A binder for this site on the DUF4238 domain-containing protein from the Vibrio harveyi group faces a mixed chemical problem: aromatic and aliphatic side chains lie among charged ones, across both helices and loops. The structures and binding outcomes described here all come from computational prediction, not measurement.

The target sequence: MNKSKNKKQHYISAFHLYHFTNDNQKSLVKERRKTKIYHFDIRKNKINERPIEQLATESYLFSFQDGSGVYNHDLDEKLKATEDNAAKSFDYMAGLYDEIVTNRRASIEINNSHIDSLIEFISWQWKRDPELIANVEKEIIEKTLMFEGRTKEAALRVIEQSGTCDKYNVLEVLNNKSFVFLMIANDVDEFVVTDKPFVRFNPNGMDGIAFDDTEIYYPITSKIMLVMLNSSTDRMVDMIQDSSQINELNKYNARQAYKYVFASNASVLEKLVQEIS

The starting minibinder, two helices joined by a loop: MVTKEEREQFEKELKSITKEIDELLDKIDEKGYPTDKEMDKASRLIALRQVLREHFAELEERR

Computed backbone of the complex, before any changes:
Amino acid sequence: MNKSKNKKQHYISAFHLYHFTNDNQKSLVKERRKTKIYHFDIRKNKINERPIEQLATESYLFSFQDGSGVYNHDLDEKLKATEDNAAKSFDYMAGLYDEIVTNRRASIEINNSHIDSLIEFISWQWKRDPELIANVEKEIIEKTLMFEGRTKEAALRVIEQSGTCDKYNVLEVLNNKSFVFLMIANDVDEFVVTDKPFVRFNPNGMDGIAFDDTEIYYPITSKIMLVMLNSSTDRMVDMIQDSSQINELNKYNARQAYKYVFASNASVLEKLVQEIS
Amino acid sequence: MVTKEEREQFEKELKSITKEIDELLDKIDEKGYPTDKEMDKASRLIALRQVLREHFAELEERR
């Protein structure tokens, strides 16, 4: 395996971050992952602008060395394969926003195959958490001696197989939800995204995406937020114009971040940082 | 090569993990809905049991 080619492995996808860059940033480079993005670095308490490819990565996050010292990248490659369909679905959603909000078309039917691709990708986002990998490795050490010296390999295999388990998997729970694509209908506000973009809210404090009143928030683009509900509402678009409500969503999502909060406009981050400090 | 001690350790660990799975699934069934922690733990334990079985099967094939 080529060691240097797979070294930097993203825990939030580059194509996703691209949808939180502005037109000026997009115009400066051809390759999406080289596009610069505004971000707040939580640890450094600083707002910066850097190429996407330099952010939200860790060396060999989803890789392990086998008994001969050769890197195995199977999980990282599996995750990248699911990204190809998701990237098309995110582009589809950005185009849908343009049709509805920018071009003011009265009615557009949502393509269910794109929603299916989004849901599959989002279900794997749950597993892209560096803290999860470390916690699973710790659990393995506590429960078995059979993997001594190979606990990361075992952890990555457990994470992979847990994502395709027939029972109690995130994909099945998400497939049973109704979806609202919240589209910002003004020119001044934008959503932020973080490196933990799968965010949930339960008004009664219940811990579980399977509870009837748990809401899930997932930023798609700087203008689109996916909200997943357990209502009988099908798959729909809804508009949001109220800057106060948009700001509360941004604050709630930012508080869930691991290392970074991203936005297409530095002023959005400046305001946000002042309000969550 | 799989030793008697390794086989006994594998069987002990497999039994313990299976018991933990069964207890967790019973708890979930009694409540009707899993929490996120329970859902994650159930899928991880089931996956760990399978990964452990696969690993032990590989060790046995080398004798």

The binder has 63 residues, so higher numbers always belong to the target.

The first step changes Asp36 to Ser and Leu48 to Val in the second helix. Asp36 pairs with Arg200 and touches Trp126 and the Asp207 loop; Leu48 rests against Ile140, Lys143 and Val158. The binder shows a large predicted loss in affinity. Ser36 keeps only Asp207, and Val48 only Val158. The shorter valine may leave a hydrophobic gap, though neither replacement is tested alone.

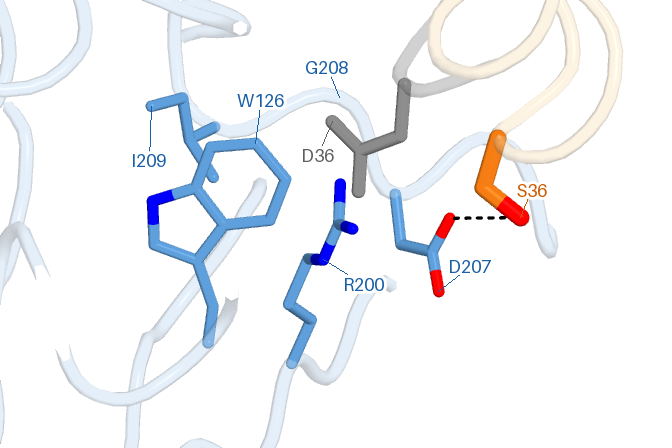
Asp36 to Ser, with the old side chain gray, the new one orange, and target residues including Trp126, Arg200 and Asp207 blue. The close-ups each come from a single predicted structure, whose polar contacts are dashed; the text goes by what most predictions agree on, which may be fewer bonds.

Again from the start, Tyr33 goes to Phe and Leu52 to Lys. The loop tyrosine touches Ala210 and Phe211 and hydrogen-bonds to Asp212, while Leu52, in the second helix, meets Met146 and Phe147. The complex is predicted to bind far less tightly. Phe33 retains only Phe211. Lys52 adds a hydrogen bond to Thr144, but placing its charge beside two hydrophobic residues may be costly.

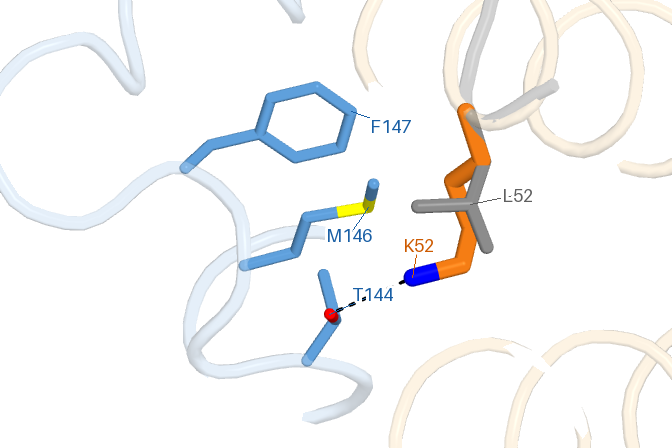
Leu52 to Lys beside target Thr144, Met146 and Phe147.

Val51 to Asp alters a second-helix residue nestled among Phe147, Arg157 and Val158. Honestly, the modelled mutant looks like a step backward. The binder adopts a different pose, with Asp51 near Ser162, Gly163 and Tyr168, presumably because the original patch cannot comfortably bury a carboxylate.

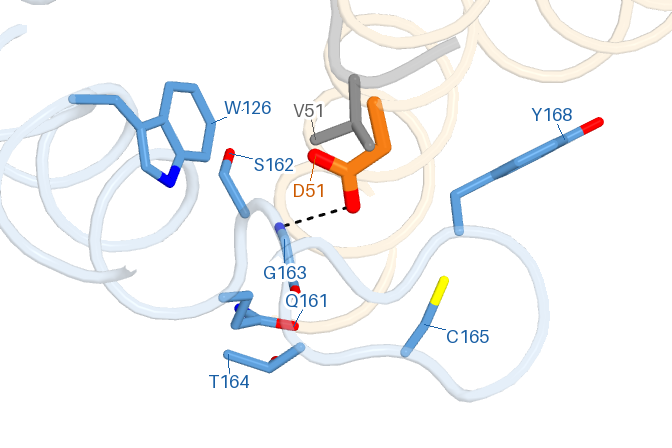
Val51 to Asp, with the old binder laid onto the new pose, near target Ser162, Gly163 and Tyr168.

Next come Glu13 to Asn and Glu54 to Thr, one in each helix. Glu13 hydrogen-bonds to Thr144 and the Leu145 backbone, Glu54 to Gln161. Predicted affinity is about level, so the start remains the working design. Asn13 holds Thr144 and Thr54 has no steady partner, suggesting that the lost hydrogen bonds are dispensable.

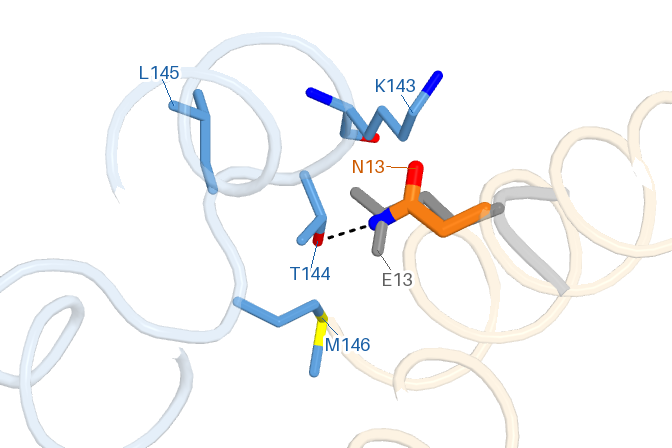
Glu13 to Asn beside target Thr144 and Leu145.

Asp36 to Gly removes the side chain that meets Arg200 and Trp126. This complex is expected to bind about as tightly as the working design, which stays. Gly36 keeps just a backbone hydrogen bond to Asp207. The aspartate's salt bridge thus seems expendable, which casts more suspicion on Val48 in the first step.

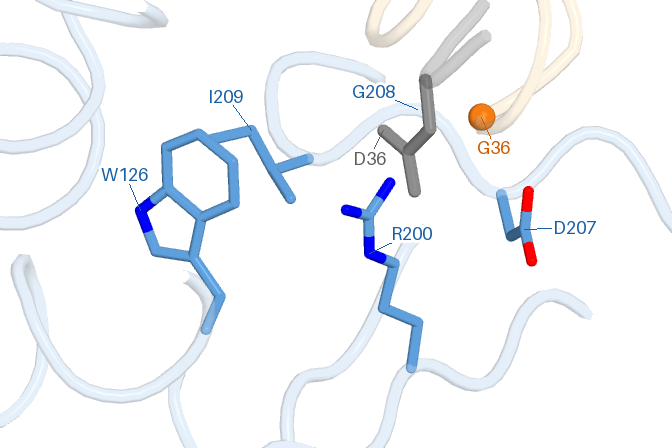
Asp36 to Gly near target Trp126, Arg200 and Asp207.

In the first helix, Glu13 to Gln and Leu25 to Ile alter contacts with the Thr144 loop and Tyr168, respectively. The prediction looks like a wash, and neither is kept. Gln13 still bonds to Thr144 and Ile25 still touches Tyr168, so these similar side chains probably do similar jobs.

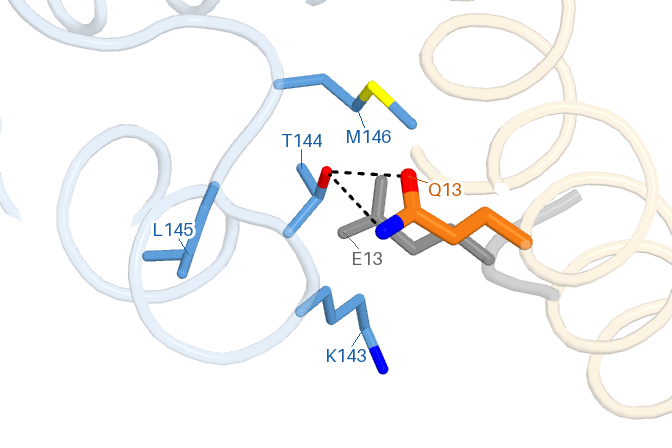
Glu13 to Gln beside target Thr144 and Leu145.

Gln9 to Tyr comes with Leu45 to Trp. From the first helix Gln9 grazes Leu145, and from the second Leu45 leans on Lys143. Computed affinity hardly moves, and the working design stands. Tyr9 engages Leu145 and Met146 and Trp45 stays on Lys143, but Glu13 loses its hydrogen bonds, perhaps cancelling any gain.

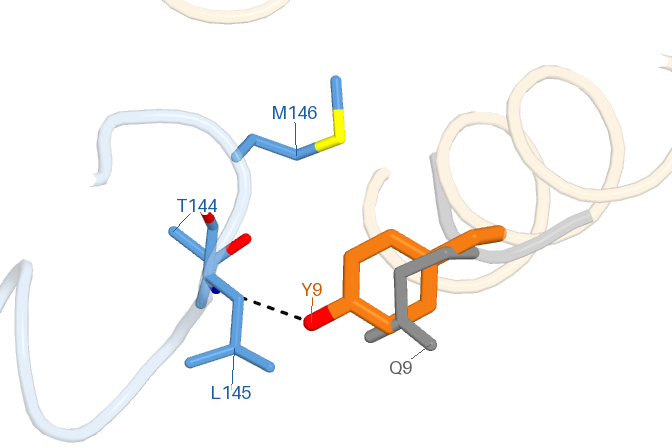
Gln9 to Tyr beside target Leu145 and Met146.

The next step takes Leu25 to Gln and Ser43 to Leu. Leu25 touches Tyr168, and Ser43, in the second helix, sits against Ser162 and Cys165. The modelled complex binds less tightly. Gln25 keeps Tyr168, while Leu43 meets Cys165 and Tyr168, and Ile46 loses Cys165. The added bulk may disturb a close fit, although the polar glutamine could also contribute.

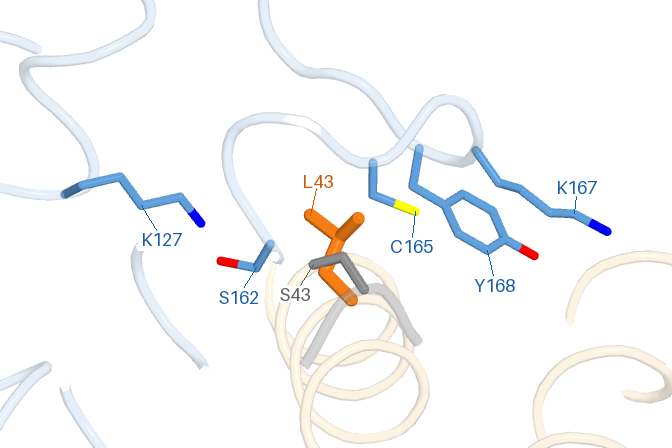
Ser43 to Leu near target Ser162, Cys165 and Tyr168.

Asp36 to Gly returns, again removing a partner of Arg200, now with His55 to Met. Late in the second helix, His55 touches Met146 and Phe147 and bonds to the Met146 backbone. The mutant looks like an improvement in prediction and becomes the working design. Met55 lies against Phe147, Arg150 and Ala154, Gly36 holds Asp207, and Asp40 takes over the Arg200 salt bridge. Since glycine alone was neutral, methionine probably makes the difference, alone or in concert with it, by fitting a flexible nonpolar chain beside Phe147.

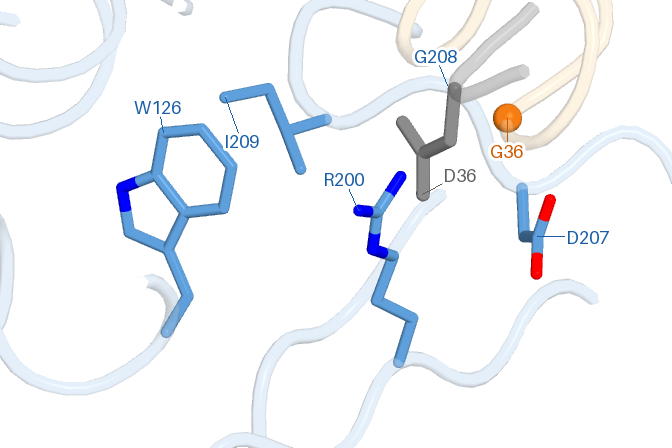
Asp36 to Gly near target Arg200, Asp207 and Ile209.

On this background, Tyr33 to Met and Ile46 to Met replace a loop residue now touching Met206 and Phe211 and a second-helix residue touching Tyr168. Predicted affinity is about unchanged, and neither is adopted. Met33 keeps only Met206 and Met46 stays on Tyr168, so methionine appears an adequate hydrophobic substitute.

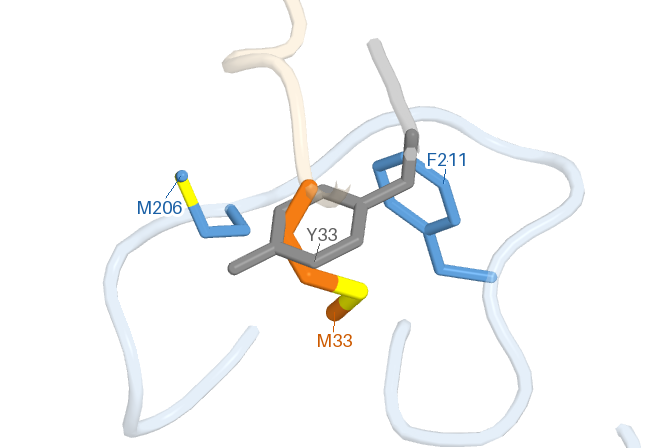
Tyr33 to Met beside target Met206 and Phe211.

Arg44 to Lys and Leu59 to Ala both fall in the second helix. Arg44 touches Val136 and pairs with Glu139; Leu59 just brushes Met146. The complex is expected to bind less tightly. Lys44 preserves the salt bridge but misses Val136, and Ala59 has no lasting contact. Reduced packing at either site could be responsible.

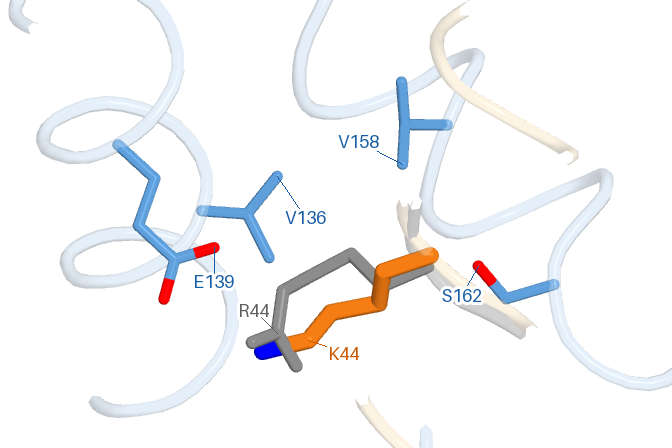
Arg44 to Lys near target Val136 and Glu139.

Along the same helix, Leu45 goes to Val and Glu58 to Arg. Leu45 now only skims Glu139 and Lys143, while Glu58, near Glu153, pairs with Arg157. The prediction looks like a setback. Val45 makes no steady contact, and Arg58 puts positive charge beside Arg157, which also loses its bridge to Glu54. Repulsion is a plausible cause.

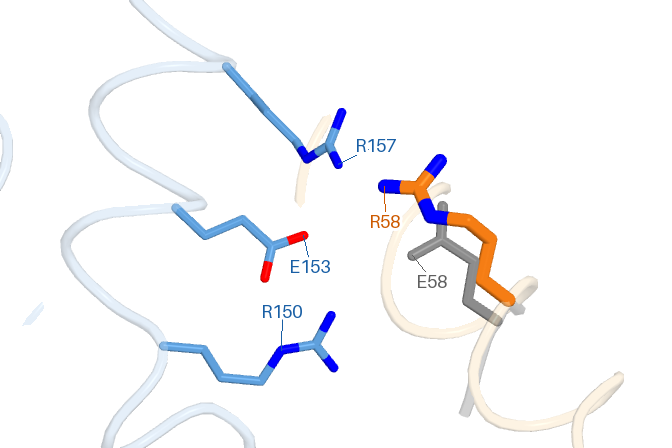
Glu58 to Arg near target Arg150, Glu153 and Arg157.

Met39 to Trp changes a residue early in the second helix that now touches only Tyr168. The binder shows a predicted gain in affinity, and the replacement is carried forward. Trp39 spans Trp126, Tyr168, Asn169, Val170 and Ile209. This single replacement earns the credit, probably because the broad indole fills a largely hydrophobic recess better than methionine does.

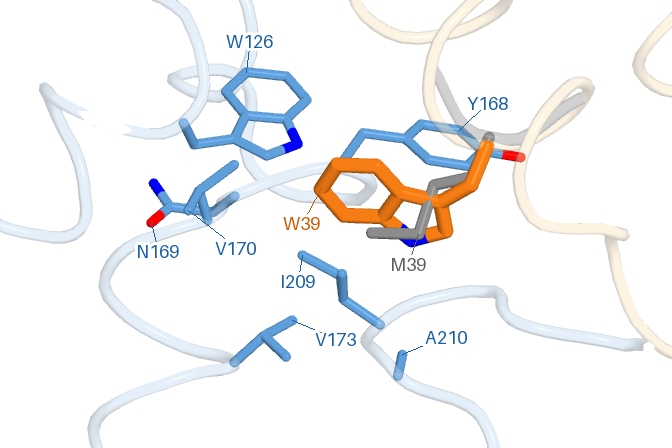
Met39 to Trp among target Trp126, Tyr168, Val170 and Ile209.

Glu6 to Gln accompanies Pro34 to Ala. Glu6, in the first helix, touches Met146, and the loop proline now has no steady partner. The modelled complex binds more tightly, and both join the working design. Gln6 stays on Met146, while Ala34 forms a backbone hydrogen bond with Gly208. Removing proline frees an amide NH and relaxes the backbone, which may explain the gain, though Gln6 could share in it.

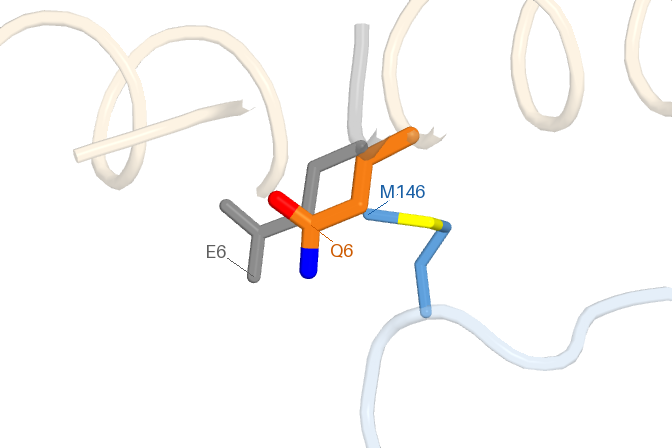
Glu6 to Gln beside target Met146.

Gly36 to Ile and Phe56 to Gln lie toward opposite ends of the second helix, where Gly36 bonds to Asp207 and Phe56 covers Met146. Honestly, the computed result looks like a long step backward. Ile36 touches Ala210 instead, Gln56 leaves Met146, and Asp40 loses Trp126. A branched side chain may crowd the target loop, and losing the phenyl ring may compound that.

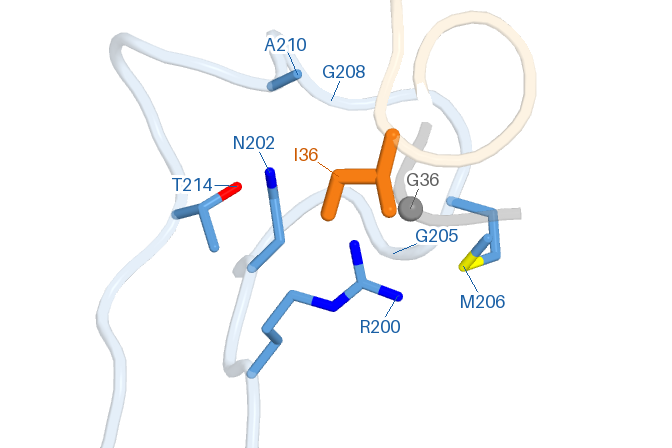
Gly36 to Ile near target Arg200, Gly208 and Ala210.

Glu13 to Arg is paired with Leu59 to Gln. Glu13 bonds to Thr144 and the Leu145 backbone, and Leu59 now rests on Phe147. Predicted affinity falls. Arg13 still touches Thr144 but bonds to the Lys143 backbone, and Gln59 scarcely reaches Met146 and Phe147. Positive charge near Lys143, weaker hydrophobic cover, or both may be to blame.

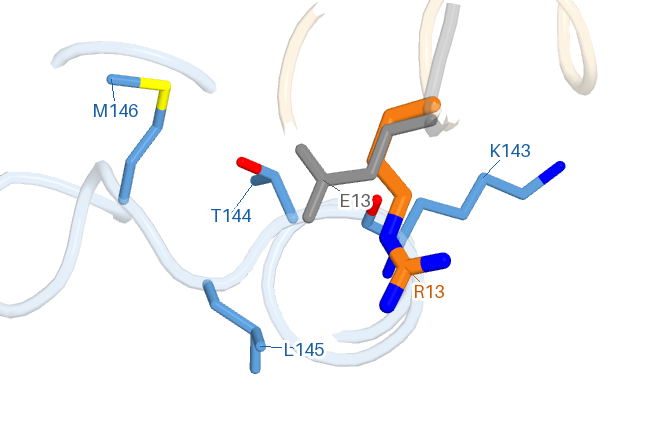
Glu13 to Arg beside target Lys143, Thr144 and Leu145.

The best design carries Glu6 to Gln, Pro34 to Ala, Asp36 to Gly, Met39 to Trp and His55 to Met. It is predicted to bind far better than the start, with a confidently modelled interface.

Its sequence: MVTKEQREQFEKELKSITKEIDELLDKIDEKGYATGKEWDKASRLIALRQVLREMFAELEERR

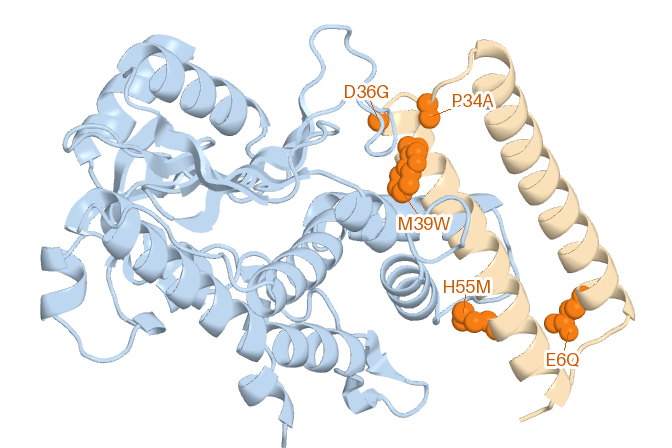
The whole final complex, with the target pale blue, the binder pale orange and side chains that differ from the start as orange spheres.

The predictions favor a binder whose second helix carries most of the interface: a large aromatic at 39 between Trp126 and Tyr168, methionine at 55 beside Phe147, and nonpolar residues at 48, 51, 52, 56 and 59 over the surface formed by Ile140, Met146, Phe147 and Val158. Around that core they favor complementary charges, with Asp40 facing Arg200, Arg44 facing Glu139, and Glu58 facing Arg150 and Arg157. Alanine at 34 and glycine at 36 suit backbone bonding to the Asp207 loop, while position 13 accepts an acid or an amide. They disfavor a carboxylate at 51 and, less certainly because those replacements came in pairs, a shorter side chain at 48, bulk at 36 or 43, polar residues at 56 or 59, and positive charge at 13, 52 or 58.